Student: What is the starting design, and how does it sit on its target, a Cupin 2 conserved barrel domain protein from Paraburkholderia atlantica?

Target: MSNLTHDARATVIKVRPEREMATMQRLPYFVGISARTAGTTSLSMYMVVVPPGGHAEPHYHADYETAIYMLEGRIETRYGPGLRESVITGPGDFLFIPPGVPHQPFNLDANAAARAIVARNQANEHERVVPYDPSVDA

Starting nanobody: QVQLQESGGGLVQPGGSLRLSCAASGSTSSIFIVGWYRQVPGKERELVATIPSGGVTYFADSARGRFTISRGNAKNTVYLQMNNLKPEDTAVYYCWSLSYTRGITQTWGQGTQVTVSS

Predicted starting complex, target first:
């Protein structure tokens, strides 16, 4: 099938977010690129901030891929059934999380926030999360 | 630039209550989250509660059900109401914030002592 119709109004767009948006995971994030901010059809990109010693709730994303680039700090991501696996990422690291994989990020630094860029193959800026109870796979 | 000033700490008996205040000054419109941390000597700083400007409050397990976090009507003050205090709540309590301007800037207050003892 043909690609998107070329829109004469389409152009290069710079976005500088000015306000944060809280996620269902209780972490602040700043929407950069989305259907709302840039007219995307296939992707979104935002910066997430994890407070010192903070964490998200356990969750997964049913139908999209997540790519993460660490800007600052260190994050332990626990993942997989029962959240029994983990990986630590720091500045310069990339992390890929497939759809359907449960995960939970933890900021390992009790004194400094961590920051990451998150990109997804979903244009909607409102993150769709499915809560995950790790005890169901114990 | 943001400055944070805590107040409301003190000595209290077990089962008592205290209300901590965090007054923010400076570029306060850039603040997007405020929180309270505490630190017992010899241990790492511990998150107690956060209140984002546009979201839902968060509480650590140790605080859930006993503490509440709120904003004052003037918007530049955040309160931590601590009820049913226990000796293990003894710590220095720090106000903390993140601001977004050209980047993310973290600010810590200087701390206020809370002592719970019989």
């Amino acid at each position: 099938m043909s690609n998107l119709t070329h829109d004469a109004r389409a152009t290069v767009i710079k976005v500088r977010p000015e306000r944060e948006m809280a996620t269902m995971q209780r972490l602040p994030y700043f929407v950069g690129i989305s259907a709302r901010t840039a007219g995307t059809t296939s992707l979104s990109m935002y910066m997430v901030v994890v407070p010192p010693g903070g964490h998200a709730e356990p969750h997964y994303h049913a139908d999209y891929e997540t790519a993460i680039y660490m800007l600052e700090g260190r994050i332990e991501t626990r993942y997989g059934p029962g959240l029994r696996e983990s990986v630590i990422t720091g500045p310069g690291d990339f992390l890929f999380i497939p759809p359907g994989v449960p995960h939970q990020p933890f900021n390992l630094d009790a004194n400094a926030a961590a920051r990451a860029i998150v990109a997804r193959n979903q244009a909607n800026e409102h993150e769709r999360v499915v809560p995950y109870d790790p005890s169901v796979d114990a | 630039q943001v400055q944070l000033q805590e107040s409301g700490g003190g000595l209290v008996q077990p089962g008592g209550s205290l209300r901590l205040s965090c007054a923010a000054s400076g570029s306060t419109s850039s603040i997007f989250i405020v929180g309270w941390y505490r630190q017992v000597p010899g241990k790492e700083r511990e998150l107690v509660a956060t209140i984002p400007s546009g979201g839902v409050t968060y509480f650590a397990d140790s605080a859930r059900g006993r503490f509440t976090i709120s904003r004052g009507n003037a918007k530049n003050t955040v309160y931590l109401q601590m009820n049913n205090l226990k000796p293990e709540d003894t710590a220095v309590y720090y106000c903390w914030s993140l601001s977004y301007t050209r980047g993310i800037t973290q600010t810590w207050g200087q701390g206020t002592q809370v002592t719970v003892s019989s």

Tutor: Every structure and outcome here is computed, not measured. Numbering runs sequentially along each chain. The nanobody's CDR3 lies across target Phe30, Met47 and Ala113, its CDR1 and CDR2 meet Glu20, and its framework touches target Pro52.

Student: The first round is p.Leu98Ile+p.Tyr100Val. Binder Leu98 rests on target Ala113, and Tyr100 on Pro17, Phe30 and Met47. Is this variant worth pursuing?

Tutor: No, it is predicted to bind far worse, with no reliable pose. Both replacements branch near the backbone and may fit poorly, but their effects can't be separated.

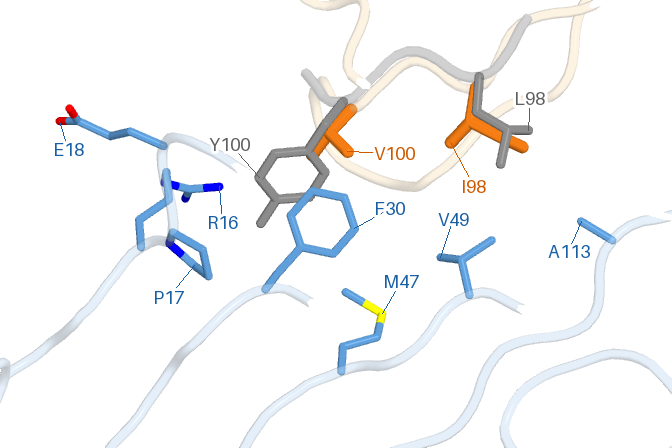
The changes p.Leu98Ile+p.Tyr100Val near target Phe30, Met47 and Ala113, with old side chains gray, new ones orange and target residues blue. Each close-up shows one of several predicted models, with close polar atoms joined by dashes; a bond that most other predictions lack is treated as absent in the text.

Student: Next is p.Phe32His+p.Leu98Glu+p.Thr101Asp+p.Gln106Met. Binder Phe32 contacts target Glu20, Pro28 and Phe30, and Leu98 contacts Ala113. Thr101's backbone hydrogen-bonds to Arg16, and Gln106 to the backbone of Asn111 and Ala113. How would you describe the impact?

Tutor: Strongly negative, most likely. No convincing complex emerges, perhaps because two hydrophobic contacts turn polar and methionine cannot replace glutamine's hydrogen bonds.

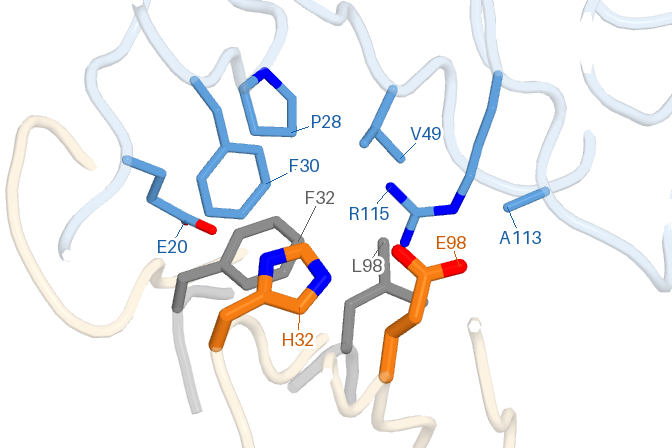
The changes p.Phe32His+p.Leu98Glu near target Pro28, Phe30 and Ala113.

Student: Does p.Tyr100Asp alone, replacing the ring against target Pro17, Phe30 and Met47, retain less affinity than the template, our best design so far?

Tutor: Yes, it is predicted to retain less, and its placement is uncertain. A negative charge probably sits badly against that nonpolar patch.

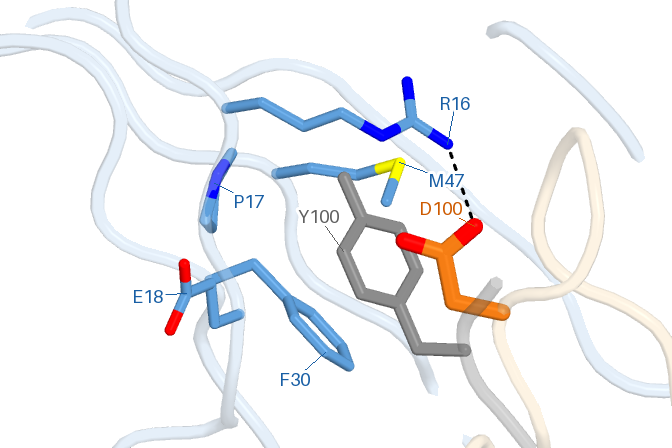
The change p.Tyr100Asp near target Pro17, Phe30 and Met47.

Student: Binder Phe32 lies against target Glu20, Pro28 and Phe30. Is p.Phe32Tyr expected to enhance or reduce affinity?

Tutor: It is expected to reduce it sharply, leaving no dependable pose. Only a hydroxyl is added, which suggests a snug site with little tolerance for polar groups.

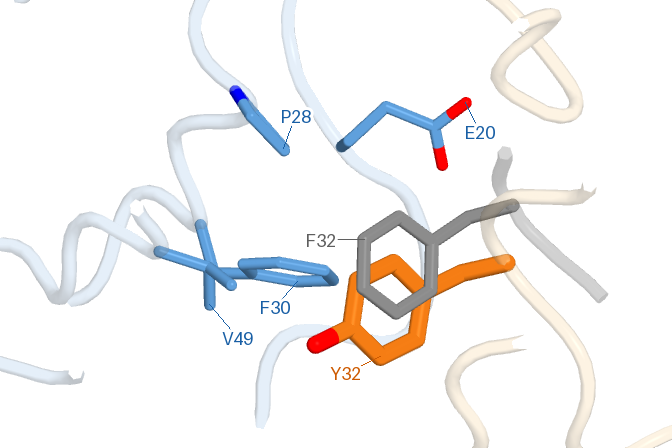
The change p.Phe32Tyr near target Glu20, Pro28 and Phe30.

Student: Consider p.Thr57Glu+p.Tyr58Leu+p.Tyr100Gly+p.Arg102Glu. Binder Thr57 has no steady contact, Tyr58 leans on target Arg26 and hydrogen-bonds to His55, Tyr100 covers Pro17, Phe30 and Met47, and Arg102's backbone bonds to Arg16. Is this an improvement or a liability?

Tutor: Neither; it is predicted to be about neutral, so the template stays. Leu58 keeps the Arg26 contact, while Glu57 and Glu102 only graze Arg26 and Arg16. Gly100 loses its packing, and the bonds to His55 and Arg16 disappear. Favorable charges might compensate, but evidently the Tyr100 ring is not indispensable.

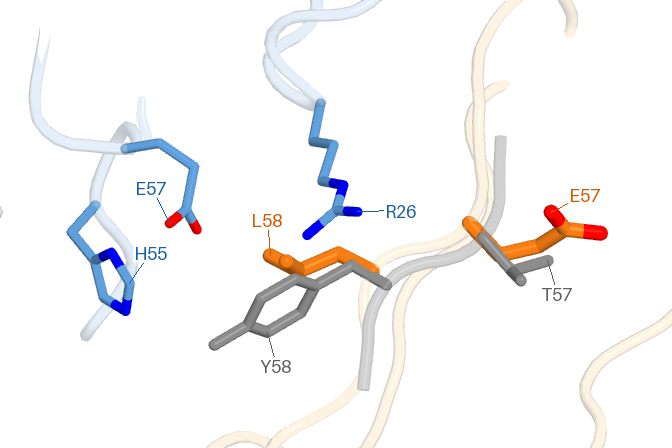
The changes p.Thr57Glu+p.Tyr58Leu near target Arg26 and His55.

Student: Binder Gly54 hydrogen-bonds to target Glu20 through its backbone. Is p.Gly54Asn worth pursuing?

Tutor: Yes, it is predicted to bind better and becomes the template. Asn54 keeps that bond and adds one to Glu20's backbone, apparently outweighing the loss of binder Ser53's bonds to Glu20.

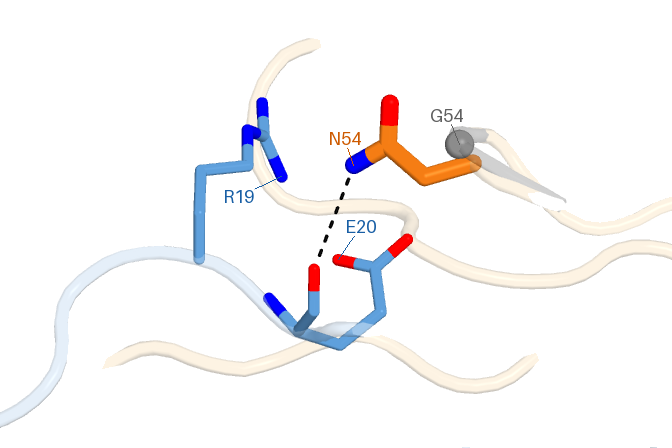
The change p.Gly54Asn near target Arg19 and Glu20.

Student: In this template, Tyr100 bonds to target Pro17's backbone and touches Glu18 and Phe30, while Tyr58 still meets Arg26 and His55. What is the impact of p.Tyr58His+p.Tyr100Phe?

Tutor: Negative, most likely. His58 only brushes His55, and Phe100 settles on Phe30 and Met47 without the Pro17 bond. Losing both hydroxyls may matter, though other variants show that neither tyrosine is essential.

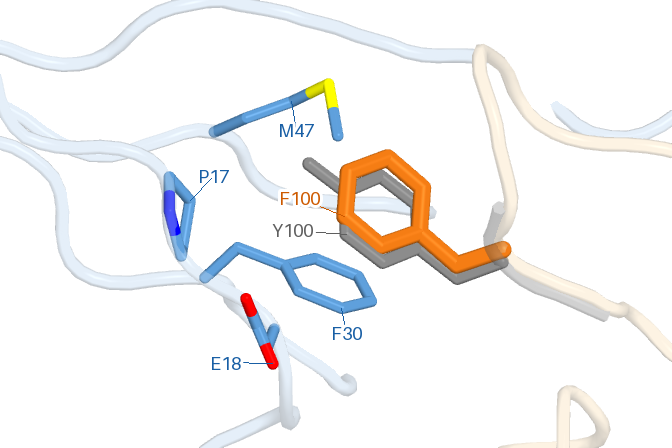
The change p.Tyr100Phe near target Pro17, Phe30 and Met47.

Student: Binder Ile33 just grazes target Pro51, and Leu98 sits on Ala113. Does p.Ile33Ala+p.Leu98Phe retain less affinity than the template?

Tutor: Yes, far less by prediction, and it finds no clear pose. The ring may crowd Ala113, or alanine may leave a gap.

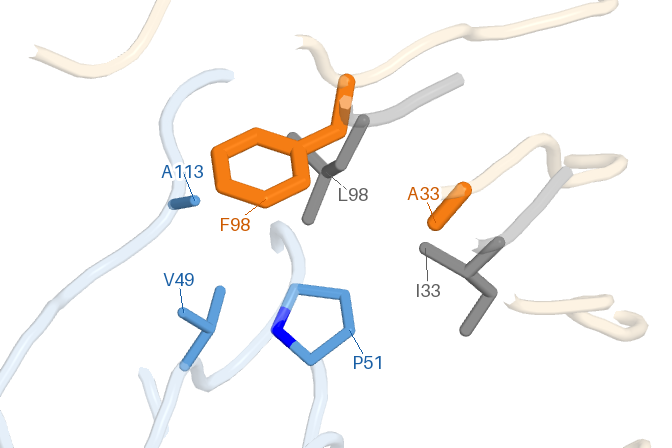
The changes p.Ile33Ala+p.Leu98Phe near target Val49, Pro51 and Ala113.

Student: Binder Ile31 and Ile33 make only glancing contact with target Arg19 and Pro51. Is p.Ile31Met+p.Ile33Lys expected to enhance or reduce affinity?

Tutor: It is expected to reduce it greatly, with no trustworthy placement. Such faint contacts don't explain that; possibly these isoleucines support CDR1's shape.

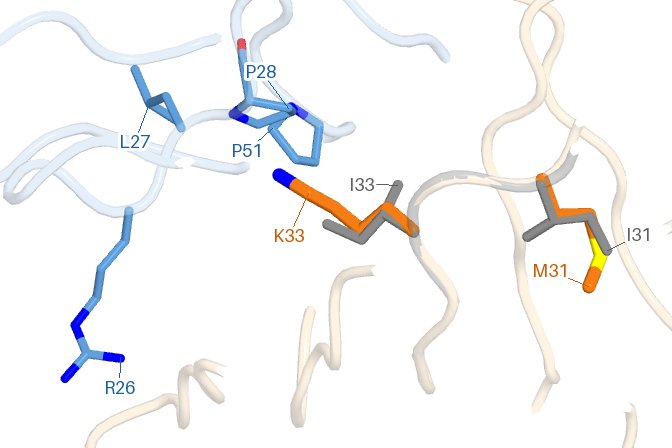
The changes p.Ile31Met+p.Ile33Lys, overlaid on the template's pose, near target Pro28 and Pro51.

Student: Now p.Ser53Lys+p.Trp96Val+p.Ile104Tyr+p.Gln106Ser. Binder Ser53 skims target Glu20, Trp96 covers Pro51 and Pro52, Ile104 meets Phe30, Met47 and Arg115, and Gln106 bonds to Asn111 and Ala113. Improvement or liability?

Tutor: A major predicted liability, without a settled pose. Valine and serine may fall short of their partners, and tyrosine may be too bulky, but no single cause is isolated.

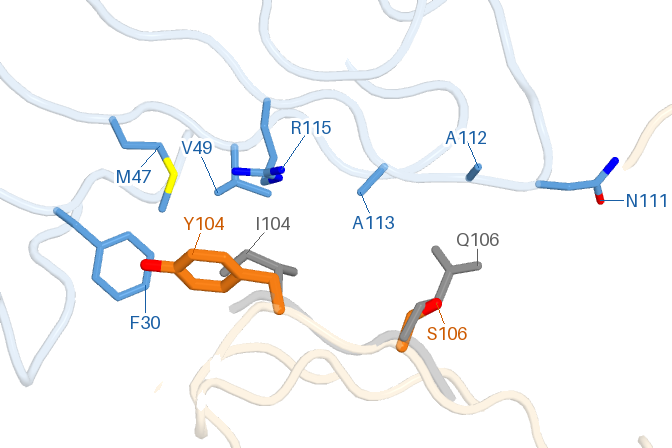
The changes p.Ile104Tyr+p.Gln106Ser, overlaid on the template's pose, near target Phe30, Met47, Asn111 and Ala113.

Student: Is p.Leu98Arg+p.Tyr100Phe+p.Thr101Ser+p.Gln106Thr worth pursuing? Binder Leu98 touches target Ala113, Tyr100 meets Pro17, Glu18 and Phe30, Thr101 bonds to Arg16, and Gln106 to Asn111 and Ala113.

Tutor: No, predicted binding is far worse, and the pose is unresolved. Arginine may be too long and charged for Leu98's site, and threonine too short for Gln106's bonds.

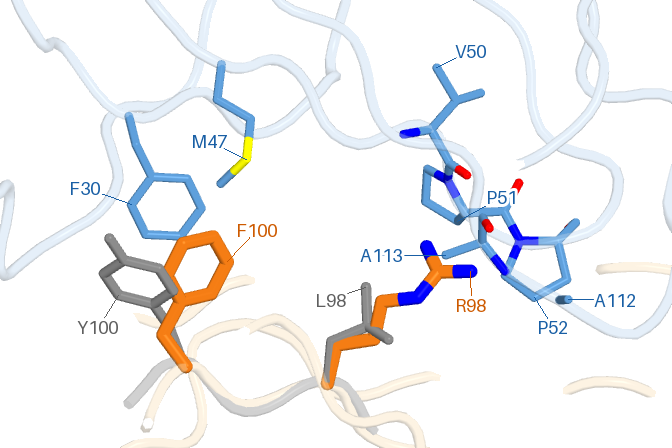
The changes p.Leu98Arg+p.Tyr100Phe, overlaid on the template's pose, near target Phe30, Met47 and Ala113.

Student: Binder Ser29's backbone bonds to target Arg19, which Ile31 lightly touches. How would you describe the impact of p.Ser29Asp+p.Ile31His?

Tutor: Very negative, most likely, with no credible pose. Aspartate might be repelled by target Glu18 and Glu20, or losing Ile31 might unsettle CDR1.

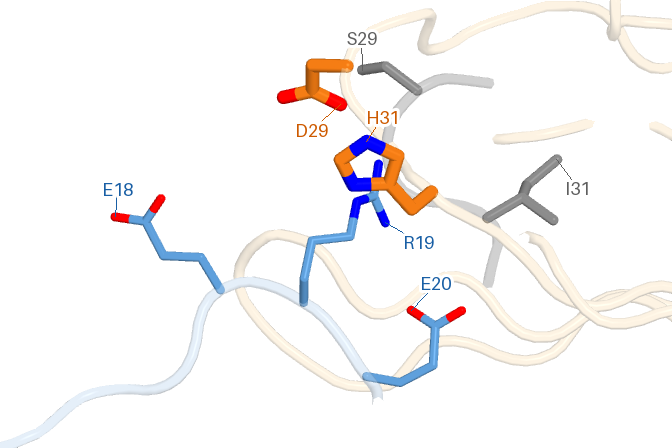
The changes p.Ser29Asp+p.Ile31His, overlaid on the template's pose, near target Glu18, Arg19 and Glu20.

Student: Binder Pro52 and Val56 lack steady contacts, Ser53 skims target Glu20, and Asn54 bonds to it. Does p.Pro52Asn+p.Ser53Asn+p.Asn54Tyr+p.Val56Arg retain less affinity than the template?

Tutor: No, it is predicted to hold more, and it becomes the template. Tyr54 bonds to Glu20's backbone and lies along Glu20, Met21 and Ala22. Arg56 bonds to Met24's backbone and rests on Met24 and Gln25. Tyr100 regains packing on Pro17, while neither new asparagine makes steady contact. Longer side chains plausibly cover more of this target loop, though the credit belongs to the set.

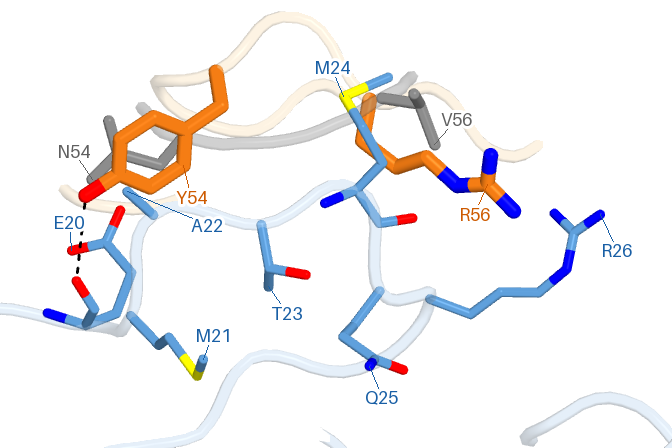
The changes p.Asn54Tyr+p.Val56Arg along target Glu20 to Arg26.

Student: Binder Val34 has no lasting target contact. Is p.Val34Met expected to enhance or reduce affinity?

Tutor: It is expected to do neither, and the template stays. Met34 also makes no steady contact, probably because it faces into the nanobody.

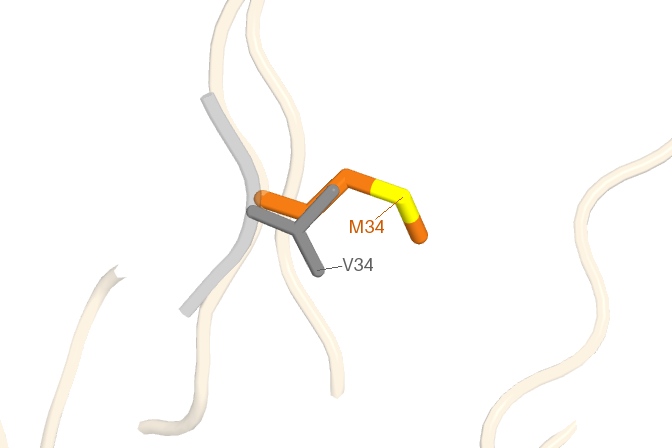
The change p.Val34Met, with no target residue close enough to draw.

Student: Binder Tyr58 now only hydrogen-bonds to target His55, and Phe59 has no steady contact. Is p.Tyr58Pro+p.Phe59Tyr an improvement or a liability?

Tutor: It improves predicted binding greatly and becomes the template. Neither new residue steadily touches the target, but bonds appear elsewhere: binder Asn52 to Thr23's backbone, Tyr54 to Glu20, and Arg56 to Arg26's backbone. The effect seems indirect, perhaps through proline reshaping CDR2, though neither change is tested alone.

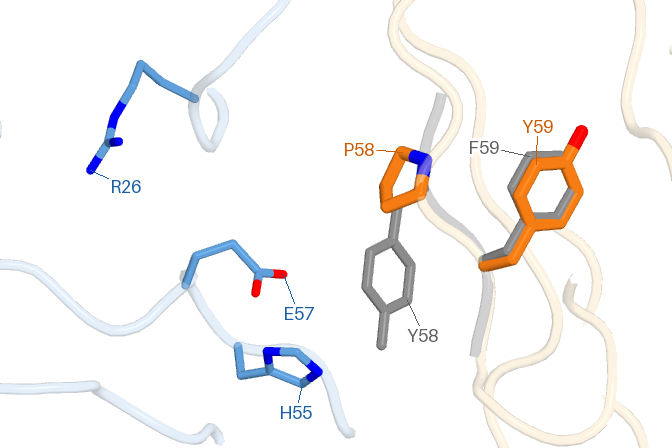
The changes p.Tyr58Pro+p.Phe59Tyr near target Arg26 and His55.

Student: Which design is best overall?

Tutor: This last one, which carries p.Pro52Asn+p.Ser53Asn+p.Gly54Tyr+p.Val56Arg+p.Tyr58Pro+p.Phe59Tyr. It is predicted to bind far better than the start, with a confidently modelled interface.

Final nanobody: QVQLQESGGGLVQPGGSLRLSCAASGSTSSIFIVGWYRQVPGKERELVATINNYGRTPYADSARGRFTISRGNAKNTVYLQMNNLKPEDTAVYYCWSLSYTRGITQTWGQGTQVTVSS

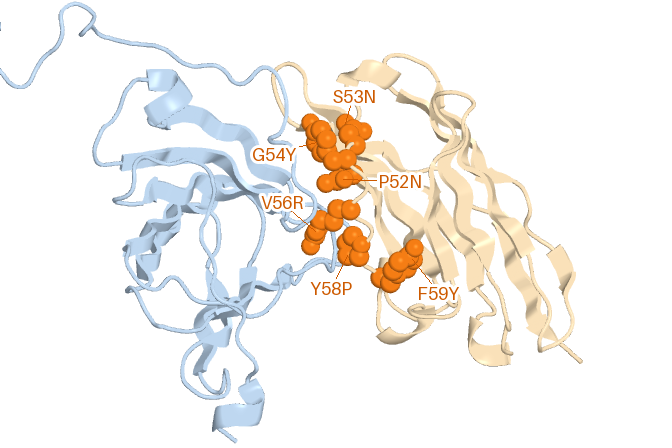
The whole final complex, with the target pale blue, the binder pale orange and side chains that differ from the start as orange spheres.

Student: So what does this target want from a binder?

Tutor: The predictions favor a hydrophobic center: binder Phe32 on target Pro28 and Phe30, Ile104 on Phe30 and Met47, Leu98 on Ala113, and Trp96 on Pro51 and Pro52. Around it, Gln106 and Tyr100 bond to target backbone. They also favor a CDR2 that follows target Glu20 to Arg26, with aromatic Tyr54, long Arg56 and hydrogen-bonding asparagines at 52 and 53, backed by the Pro58 and Tyr59 pair.

They disfavor tyrosine at 32 and aspartate at 100. Every variant altering Ile31, Ile33, Leu98 or Gln106 also fares far worse, although always alongside other changes, so those residues are safest kept.